The surface that the binder covered was formed by an exposed helix near the target's N-terminus, the edge of a second helix and several neighbouring loops. It mixed aromatic and aliphatic side chains with amides and glutamates. The target was a bacterial glutamine amidotransferase domain-containing protein, and the binder was an 88-residue miniprotein with five helices.

Target sequence: MIVIIDNYDSFTYNLYQYIGHFYEDLIVLKNDDIKIDNLEFNKVKAFIFSPGPGHPNKSGKMPSLIKKYSSKIPMLGICLGHQALVEYYGGSIISASEICHGKVHEIEHYSNSFIFSGVKKHFKATRYHSLIACKKTFPDCLEITASTKINNEIMAIKHKHQMICGLQFHPESIETEHGLTMIKNFINEVI

Starting binder sequence: DEEEKEYLKAFFIVNAFSKGYTYEEAVKYIKENHSEGDAKLILEVLENNSLEEIIERFEKLDEKFKDELKKKAYERQKKWIKKAKKVA

Predicted complex (target, then binder):
């Protein structure tokens, strides 16, 4: 099964409906749900960490799930979830140069991640965040896989050895070019 | 990409009506659960097409995209088996 960890995001229902349409063995749990402790982890194909408000270090059980299973179970982090992955691996989460509330910006990917297979080198993506990963403290075990074209803010990451992907932008938005392709690329890799 | 956007717009319309909403309720639901930009794109499709036409187009695209996922999973399984044969 694939488990979506909902960080109390206004749009997690869209993410669930979207992924659930392609893959029926899918559940959603709030980041503080006691049922997380009762998961049959040997049957979990992946965790998907939703967007959400606030700082990633205040996101219920998500940080402990990442600590316990990031070396064992594939993970995709979106927005807040991406920030939580970066923070776990030793990166800092800092204020972005601009607060983004539904802004569409051009992103460049570096063709170094399976998640961008079939995705144009330059694409537009929807951003909903005030925090980003700091380049100065970016962990050696992670790679930057995409950045904003204008000011090189980190927009995607992967782990060098583990099946861990993070997207700062919203692939579930219609205004994100190739968003469906990116989600399908992750699902195909983990199922 | 244009097919992916078409698919997403149709998906979210079908999803709204699958909840038993009236037209007005579905419009309100879409506005509340999407960004202003995404909601505008979705509602343009709903305004310019019958629900029956939207469902038909959705079903065609949905079958295509689900089949693509199955093919990629099959190719990965073939690669995994091939790697094991090289060790044996």
């Amino acid at each position: 099964m694939i488990v979506i960890i909902d960080n109390y995001d206004s749009f997690t229902y869209n993410l669930y409906q979207y992924i659930g349409h392609f893959y029926e063995d899918l559940i959603v749990l709030k980041n503080d749900d006691i049922k997380i402790d009762n998961l049959e982890f040997n049957k979990v194909k992946a965790f998907i960490f939703s967007p959400g408000p606030g700082h990633p270090n205040k996101s219920g059980k998500m940080p402990s799930l990442i600590k316990k299973y990031s070396s064992k179970i594939p993970m995709l982090g979106i927005c807040l979830g991406h920030q939580a992955l970066v923070e776990y691996y030793g990166g800092s989460i800092i204020s972005a140069s601009e607060i983004c509330h539904g802004k569409v910006h051009e992103i460049e990917h570096y063709s170094n991640s399976f998640i961008f297979s079939g995705v144009k080198k330059h694409f537009k993506a929807t951003r909903y965040h005030s925090l980003i990963a700091c380049k100065k403290t970016f962990p050696d075990c992670l790679e930057i896989t995409a950045s904003t074209k204008i000011n090189n803010e980190i927009m995607a990451i992967k782990h060098k050895h583990q099946m861990i992907c993070g997207l700062q932008f919203h692939p579930e938005s219609i205004e994100t070019e190739h968003g469906l392709t990116m989600i399908k690329n992750f699902i195909n890799e983990v199922i | 990409d244009e097919e992916e956007k078409e698919y997403l717009k149709a998906f979210f319309i079908v999803n709204a009506f699958s909840k038993g909403y009236t037209y007005e309720e579905a419009v309100k639901y879409i506005k509340e659960n999407h960004s202003e930009g995404d909601a505008k794109l979705i509602l343009e499709v709903l305004e310019n097409n019958s629900l029956e036409e939207i469902i038909e187009r959705f079903e065609k695209l949905d079958e295509k995209f689900k089949d693509e996922l199955k093919k990629k999973a099959y190719e990965r399984q073939k690669k995994w088996i091939k790697k094991a044969k090289k060790v044996a």

All structures and binding effects were predicted by computation, and none was measured experimentally. Each trial introduced one or more mutations into the working design, the best binder up to that point, and was compared with it.

In trial 1, F11Y+K19L+K66A was predicted to be tolerated. In binder helix 1, F11 had rested against target Q17, Y18 and H21. Tyrosine gave up Y18 but hydrogen-bonded to the Q17 backbone. K19L, in the same helix, and K66A, in helix 4, removed hydrogen bonds to target Y13 and H21, respectively. Gains and losses may have balanced, and the starting design was retained.

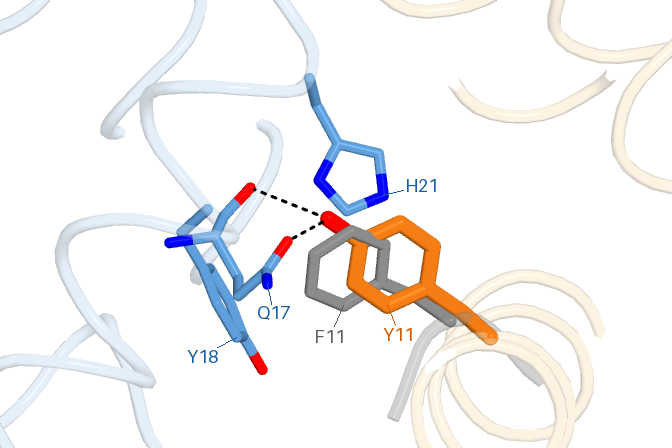
Binder F11Y, with the old side chain in gray, the new one in orange and target Q17, Y18 and H21 in blue. The close-ups each come from a single predicted structure, whose polar contacts are dashed; some don't hold up in repeat predictions, and the text doesn't count them.

Trial 2, F11Q+F12I+F58A, left predicted binding essentially unchanged and was not carried forward. In helix 1, glutamine 11 retained only target Q17, now with a hydrogen bond, while isoleucine 12 kept target N14 and lost I174. Alanine 58 in helix 4 no longer reached target H21. The binder shifted and its K5 bonded to the target I174 backbone, perhaps compensating for the missing rings.

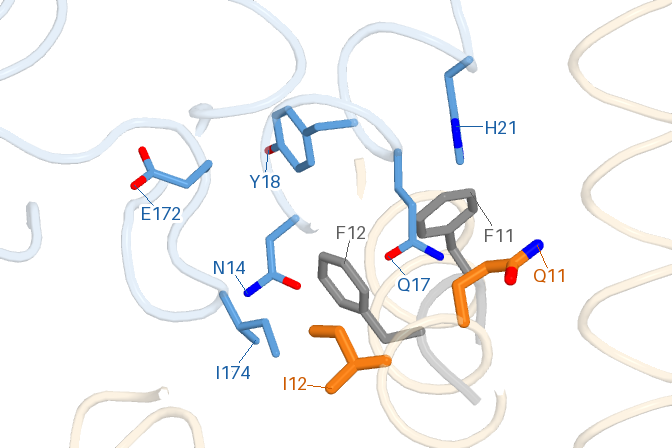
Binder F12I and F11Q with target N14, Q17, Y18, H21, E172 and I174.

D38E, in trial 3, was predicted to be tolerated but was not adopted. The aspartate in helix 3 had hydrogen-bonded to target S173 and the backbone of I174 and E175. Glutamate preserved the bonds to S173 and I174, suggesting that this loop could accommodate a carboxylate on a longer side chain.

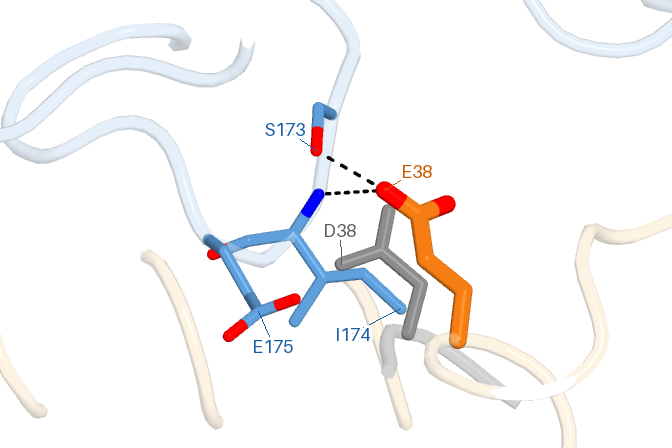
Binder D38E beside target S173, I174 and E175.

Trial 4 combined D1T+S35L+F65I, and predicted binding was reduced. The binder's terminal D1 had touched target E177 and H178, its loop residue S35 had met target Y128, and F65 in helix 4 had lain against target F22 and L180. The variant could not be placed reliably on the target, and the loss could not be assigned to any one mutation.

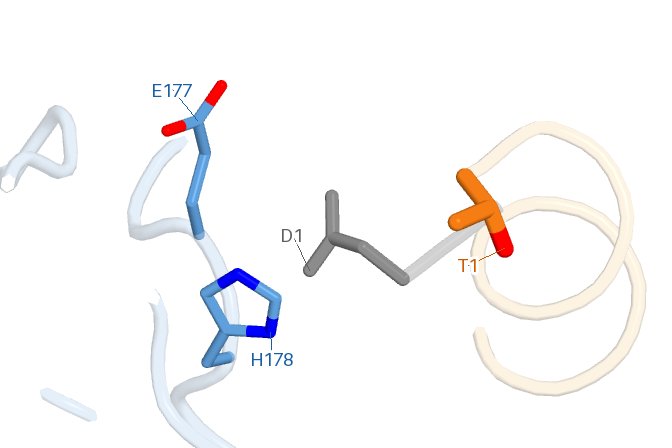
Binder D1T, overlaid on the earlier pose, with target E177 and H178.

With Y7N in trial 5, predicted binding was about the same. The tyrosine in helix 1 had contacted target F22 and L180, whereas the smaller asparagine only grazed target H21. The ring's hydrophobic contacts thus seemed dispensable in this pose. The working design stayed as it was.

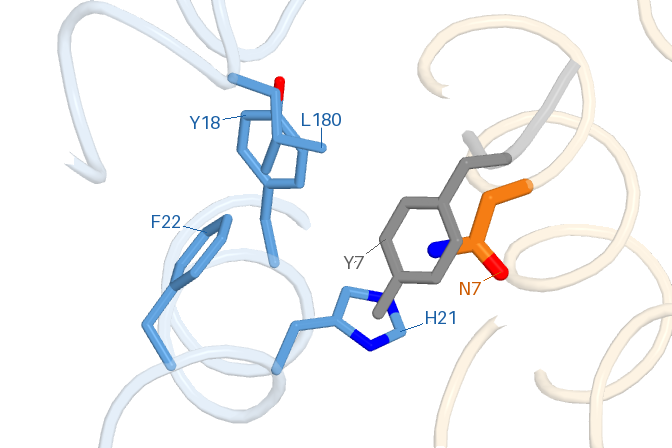
Binder Y7N among target Y18, H21, F22 and L180.

Trial 6 introduced D38I, which was predicted to be damaging, and no dependable bound model emerged. Unlike aspartate or glutamate, an isoleucine side chain could accept no hydrogen bonds from target S173 or the adjacent backbone. Together, the two substitutions suggested that polar bonding mattered more here than exact side-chain length.

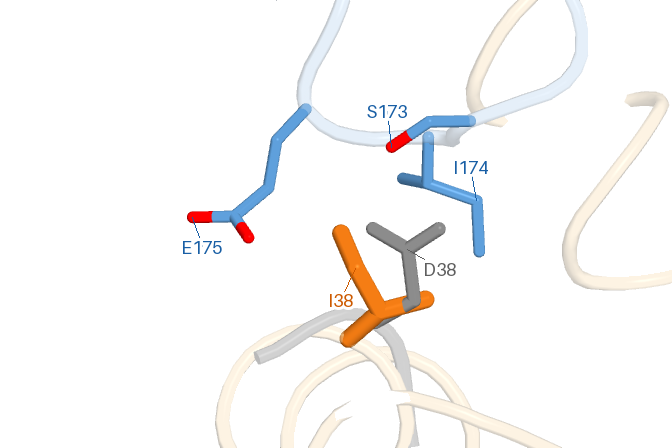
Binder D38I, overlaid on the earlier pose, with target S173, I174 and E175.

In trial 7, E4R was predicted to be advantageous, and it entered the working design. The glutamate in helix 1 had touched target H178 and L180 and hydrogen-bonded to T181, yet arginine found no lasting partner. Elsewhere, binder D1 lost target H178 and binder Y7 lost target L180. In exchange, binder N15 bonded to target Y13, while binder L69 and the K70 backbone engaged target H21. The benefit may have come from this redistribution toward the target's exposed helix.

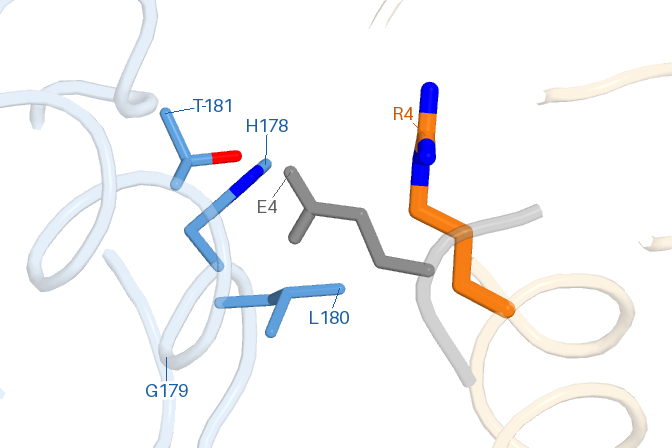
Binder E4R near target H178, G179, L180 and T181.

Y29M, in trial 8, sharply reduced predicted binding. In the new working design, this helix 2 tyrosine had leaned against target Y13. The methionine variant had no reliable placement, possibly because a flexible chain was a poor substitute for contact between two aromatic rings.

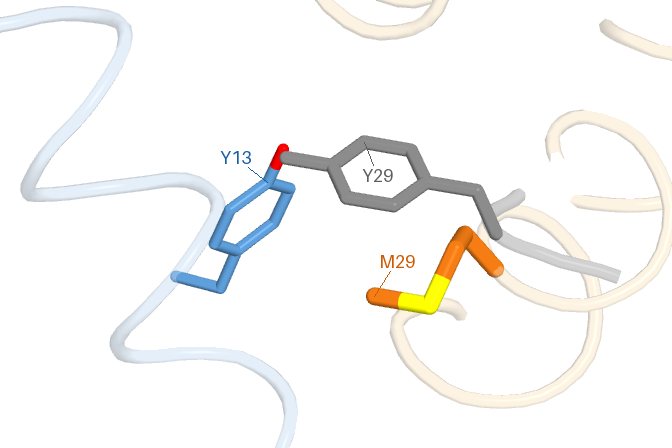
Binder Y29M next to target Y13.

Trial 9 tested F11L, which was predicted to be severely damaging. Binder F11 had covered target Q17 and H21, and with leucine the bound arrangement became uncertain. Hydrophobicity alone apparently could not replace the flat ring. Glutamine had been tolerated here in trial 2, but with other mutations and a shifted pose, so the preference probably depended on context.

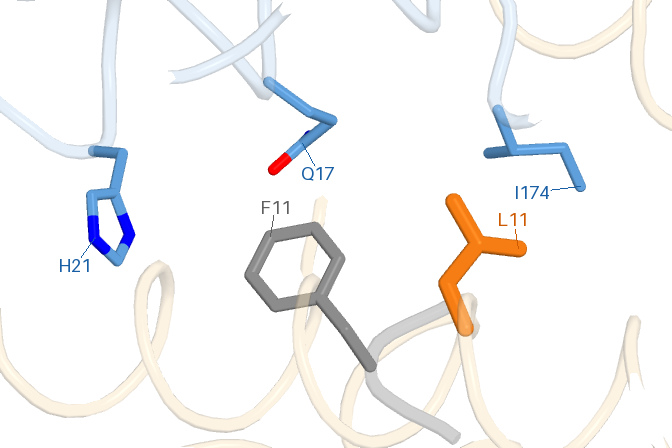
Binder F11L with target Q17, H21 and I174.

After G37L in trial 10, predicted binding was reduced. The glycine in helix 3 had only brushed target Y128. Leucine reached target E175, which also gained a salt bridge to binder K5, but the hydrogen bond between binder N15 and target Y13 disappeared. Added bulk on the loop side may have disturbed the fit along the target helix.

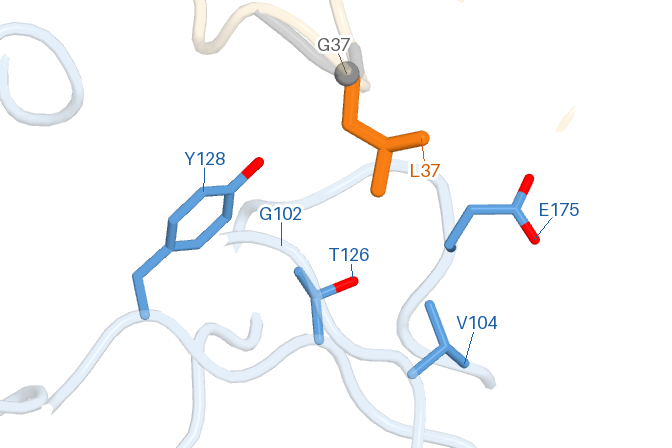
Binder G37L with target G102, V104, T126, Y128 and E175.

Trial 11, L8Y+N33F+E68Q, greatly reduced predicted binding and gave no trustworthy complex. Binder L8 in helix 1 had nestled against target Y18 and L180, N33 in helix 2 had met target Y13, and E68 in helix 4 had scarcely reached target F22. Crowding by the larger rings at positions 8 or 33 was plausible, but neither was tested alone.

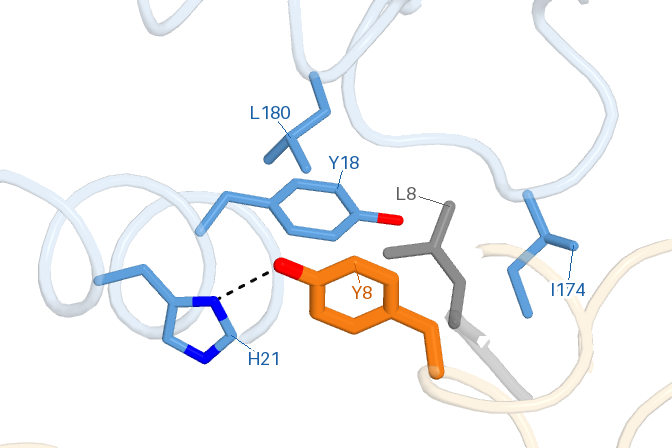
Binder L8Y among target Y18, H21, I174 and L180.

The combination Y7S+G37F+K70I in trial 12 was predicted to be highly damaging. Binder Y7 had by then formed a hydrogen bond to target H21, and the loop residue K70 had contacted target H21 and F22. Phenylalanine 37 added bulk near target Y128, where leucine had already been unfavorable. Without a credible pose, these possible causes could not be separated.

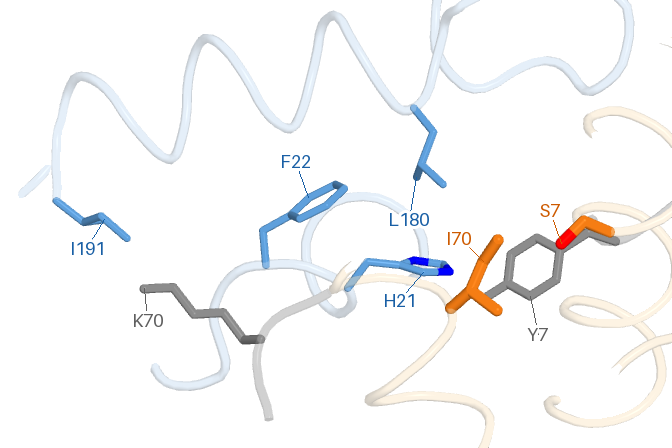
Binder K70I and Y7S, overlaid on the earlier pose, with target H21, F22, L180 and I191.

In trial 13, K19L+N33Q+K70Q strongly reduced predicted binding and left the binder's placement unresolved. Binder N33 had contacted target Y13, which binder K19 only skimmed, and binder K70 had rested on target F22. K19L had been part of a tolerated set in trial 1, which pointed tentatively toward the two glutamines.

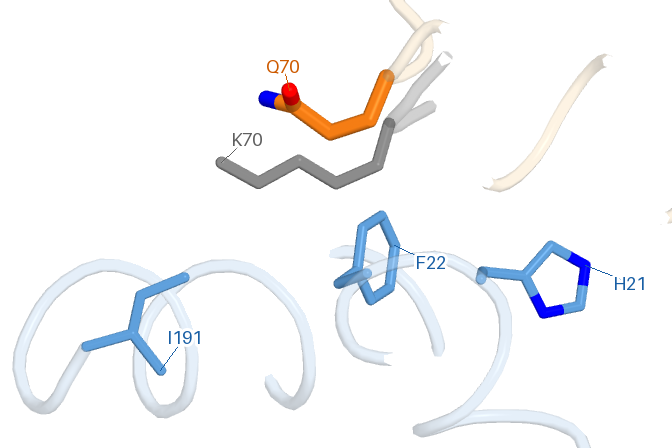
Binder K70Q, overlaid on the earlier pose, with target H21, F22 and I191.

Trial 14 made the mutation R76I, and predicted binding was much reduced. The arginine in helix 5 had lain over target G20, where the absence of a side chain left the backbone accessible. A short, branched isoleucine may have lacked the reach and polarity for this spot, although there was no reliable model to confirm it.

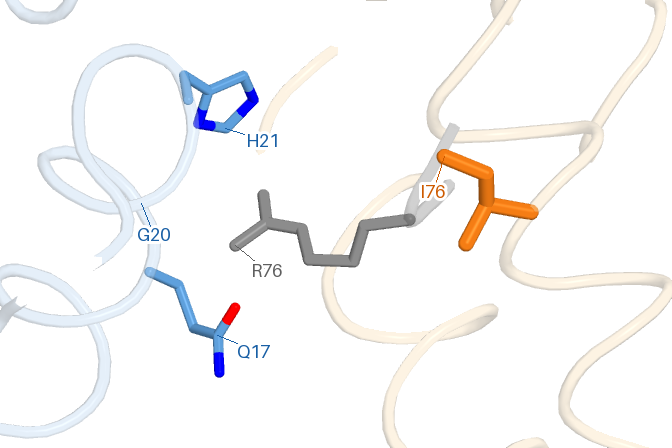
Binder R76I near target Q17, G20 and H21.

F11Y alone, in trial 15, was predicted to be damaging. Tyrosine stayed against target H21 but exchanged phenylalanine's packing on target Q17 for a hydrogen bond. That bond may not have repaid the cost of taking the hydroxyl out of water. The tolerance seen in trial 1 had involved companion mutations and an earlier working design.

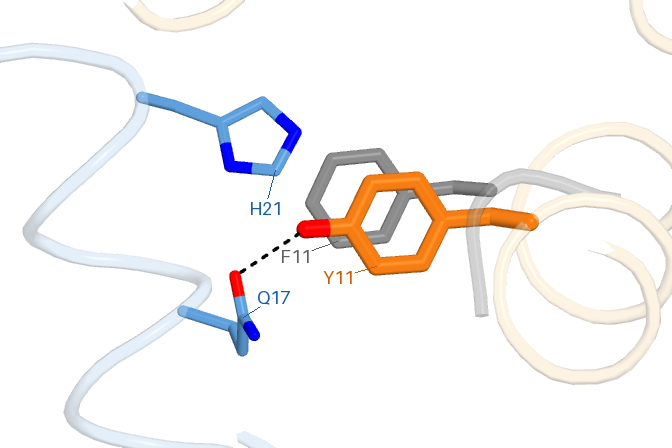
Binder F11Y beside target Q17 and H21.

With K70A in trial 16, predicted binding was greatly improved, and the mutation joined E4R in the working design. Like lysine, alanine made a backbone-to-backbone hydrogen bond with target H21 and touched target F22. Binder D1 regained its bond to the target H178 backbone, and binder E68 its salt bridge to target K184. The unchanged local contacts did not explain so large a gain. A small side chain may have let the loop settle more easily, consistent with the poor showing of the combinations containing isoleucine or glutamine here.

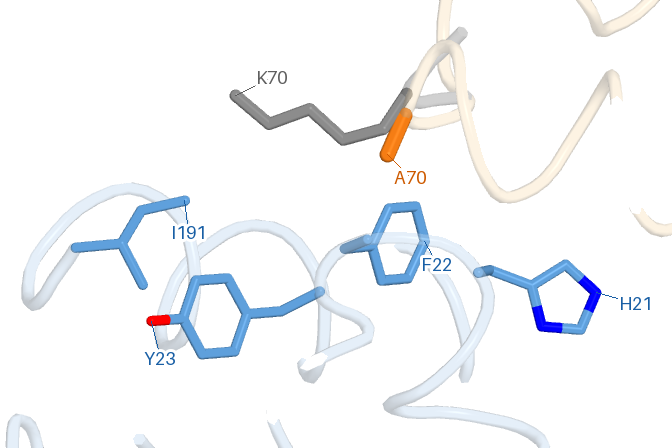
Binder K70A with target H21, F22, Y23 and I191.

Trial 17, D1N+V27I+D62L, was predicted to be advantageous, and all three mutations were carried forward. Asparagine 1 removed a negative charge near target E177, but it lost the bond to target H178 and only grazed both residues. The salt bridge from binder E68 to target K184 also vanished. Positions 27 in helix 2 and 62 in helix 4 had no persistent target contact before or after. Reduced repulsion or effects within the binder's fold could have contributed, but no mutation was isolated.

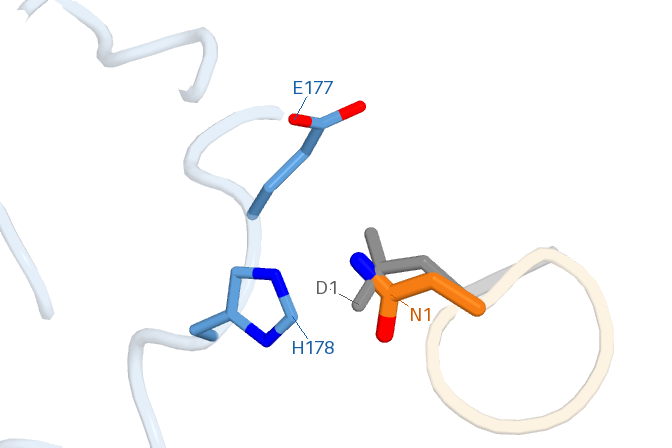
Binder D1N beside target E177 and H178.

In trial 18, N1D+R4E+V87K left predicted binding roughly unchanged and was not kept. Aspartate 1 again lay against the like-charged target E177, glutamate 4 touched target L180, and position 87 in helix 5 remained out of contact. Binder N33 and D38 gained hydrogen bonds to target N14 and E175, respectively, while binder L8 lost target L180. Two earlier mutations were thus reversed without evident cost, suggesting that neither N1 nor R4 was essential in this setting.

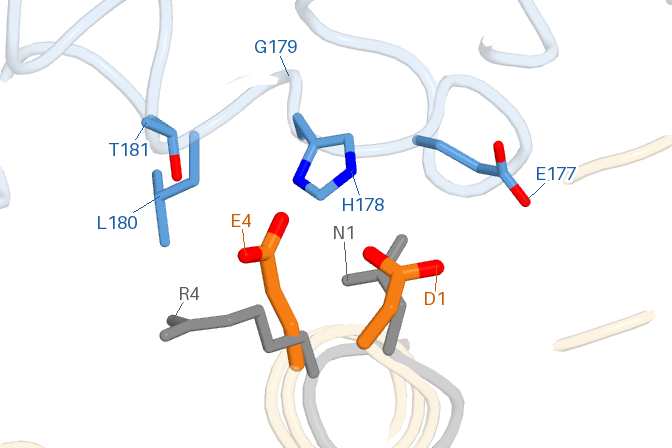
Binder N1D and R4E with target E177, H178, G179, L180 and T181.

The best design overall came from trial 17 and carried D1N+E4R+V27I+D62L+K70A. Its predicted binding was greatly improved over the start, and its interface was modelled with confidence.

Final binder sequence: NEERKEYLKAFFIVNAFSKGYTYEEAIKYIKENHSEGDAKLILEVLENNSLEEIIERFEKLLEKFKDELAKKAYERQKKWIKKAKKVA

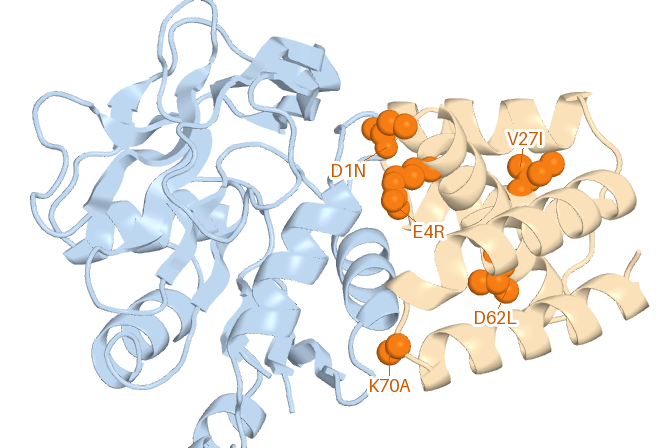
The final complex, with the target in pale blue, the binder in pale orange and side chains that differed from the start as orange spheres.

Taken together, the predictions favored a binder that laid aromatic and hydrophobic side chains along the target's exposed helix. The clearest preferences were for phenylalanine at binder position 11, against target Q17 and H21, and tyrosine at 29, against target Y13. Binder L8 and F12 extended this surface over target Y18, L180 and I174, although neither was tested alone. On one flank, the predictions favored a carboxylate at binder position 38, bonded to target S173 and the neighbouring backbone. On the other, they favored alanine at 70, with its backbone bonded to target H21, and arginine at 76, which in the final model bonded to the target G20 backbone and formed a salt bridge with target E24.

The changes to avoid in this pose were leucine or tyrosine at binder position 11, methionine at 29, isoleucine at 38 or 76, and bulk in place of G37. The predictions favored keeping those central contacts intact, while allowing more freedom of side chain and charge near the binder's N-terminus.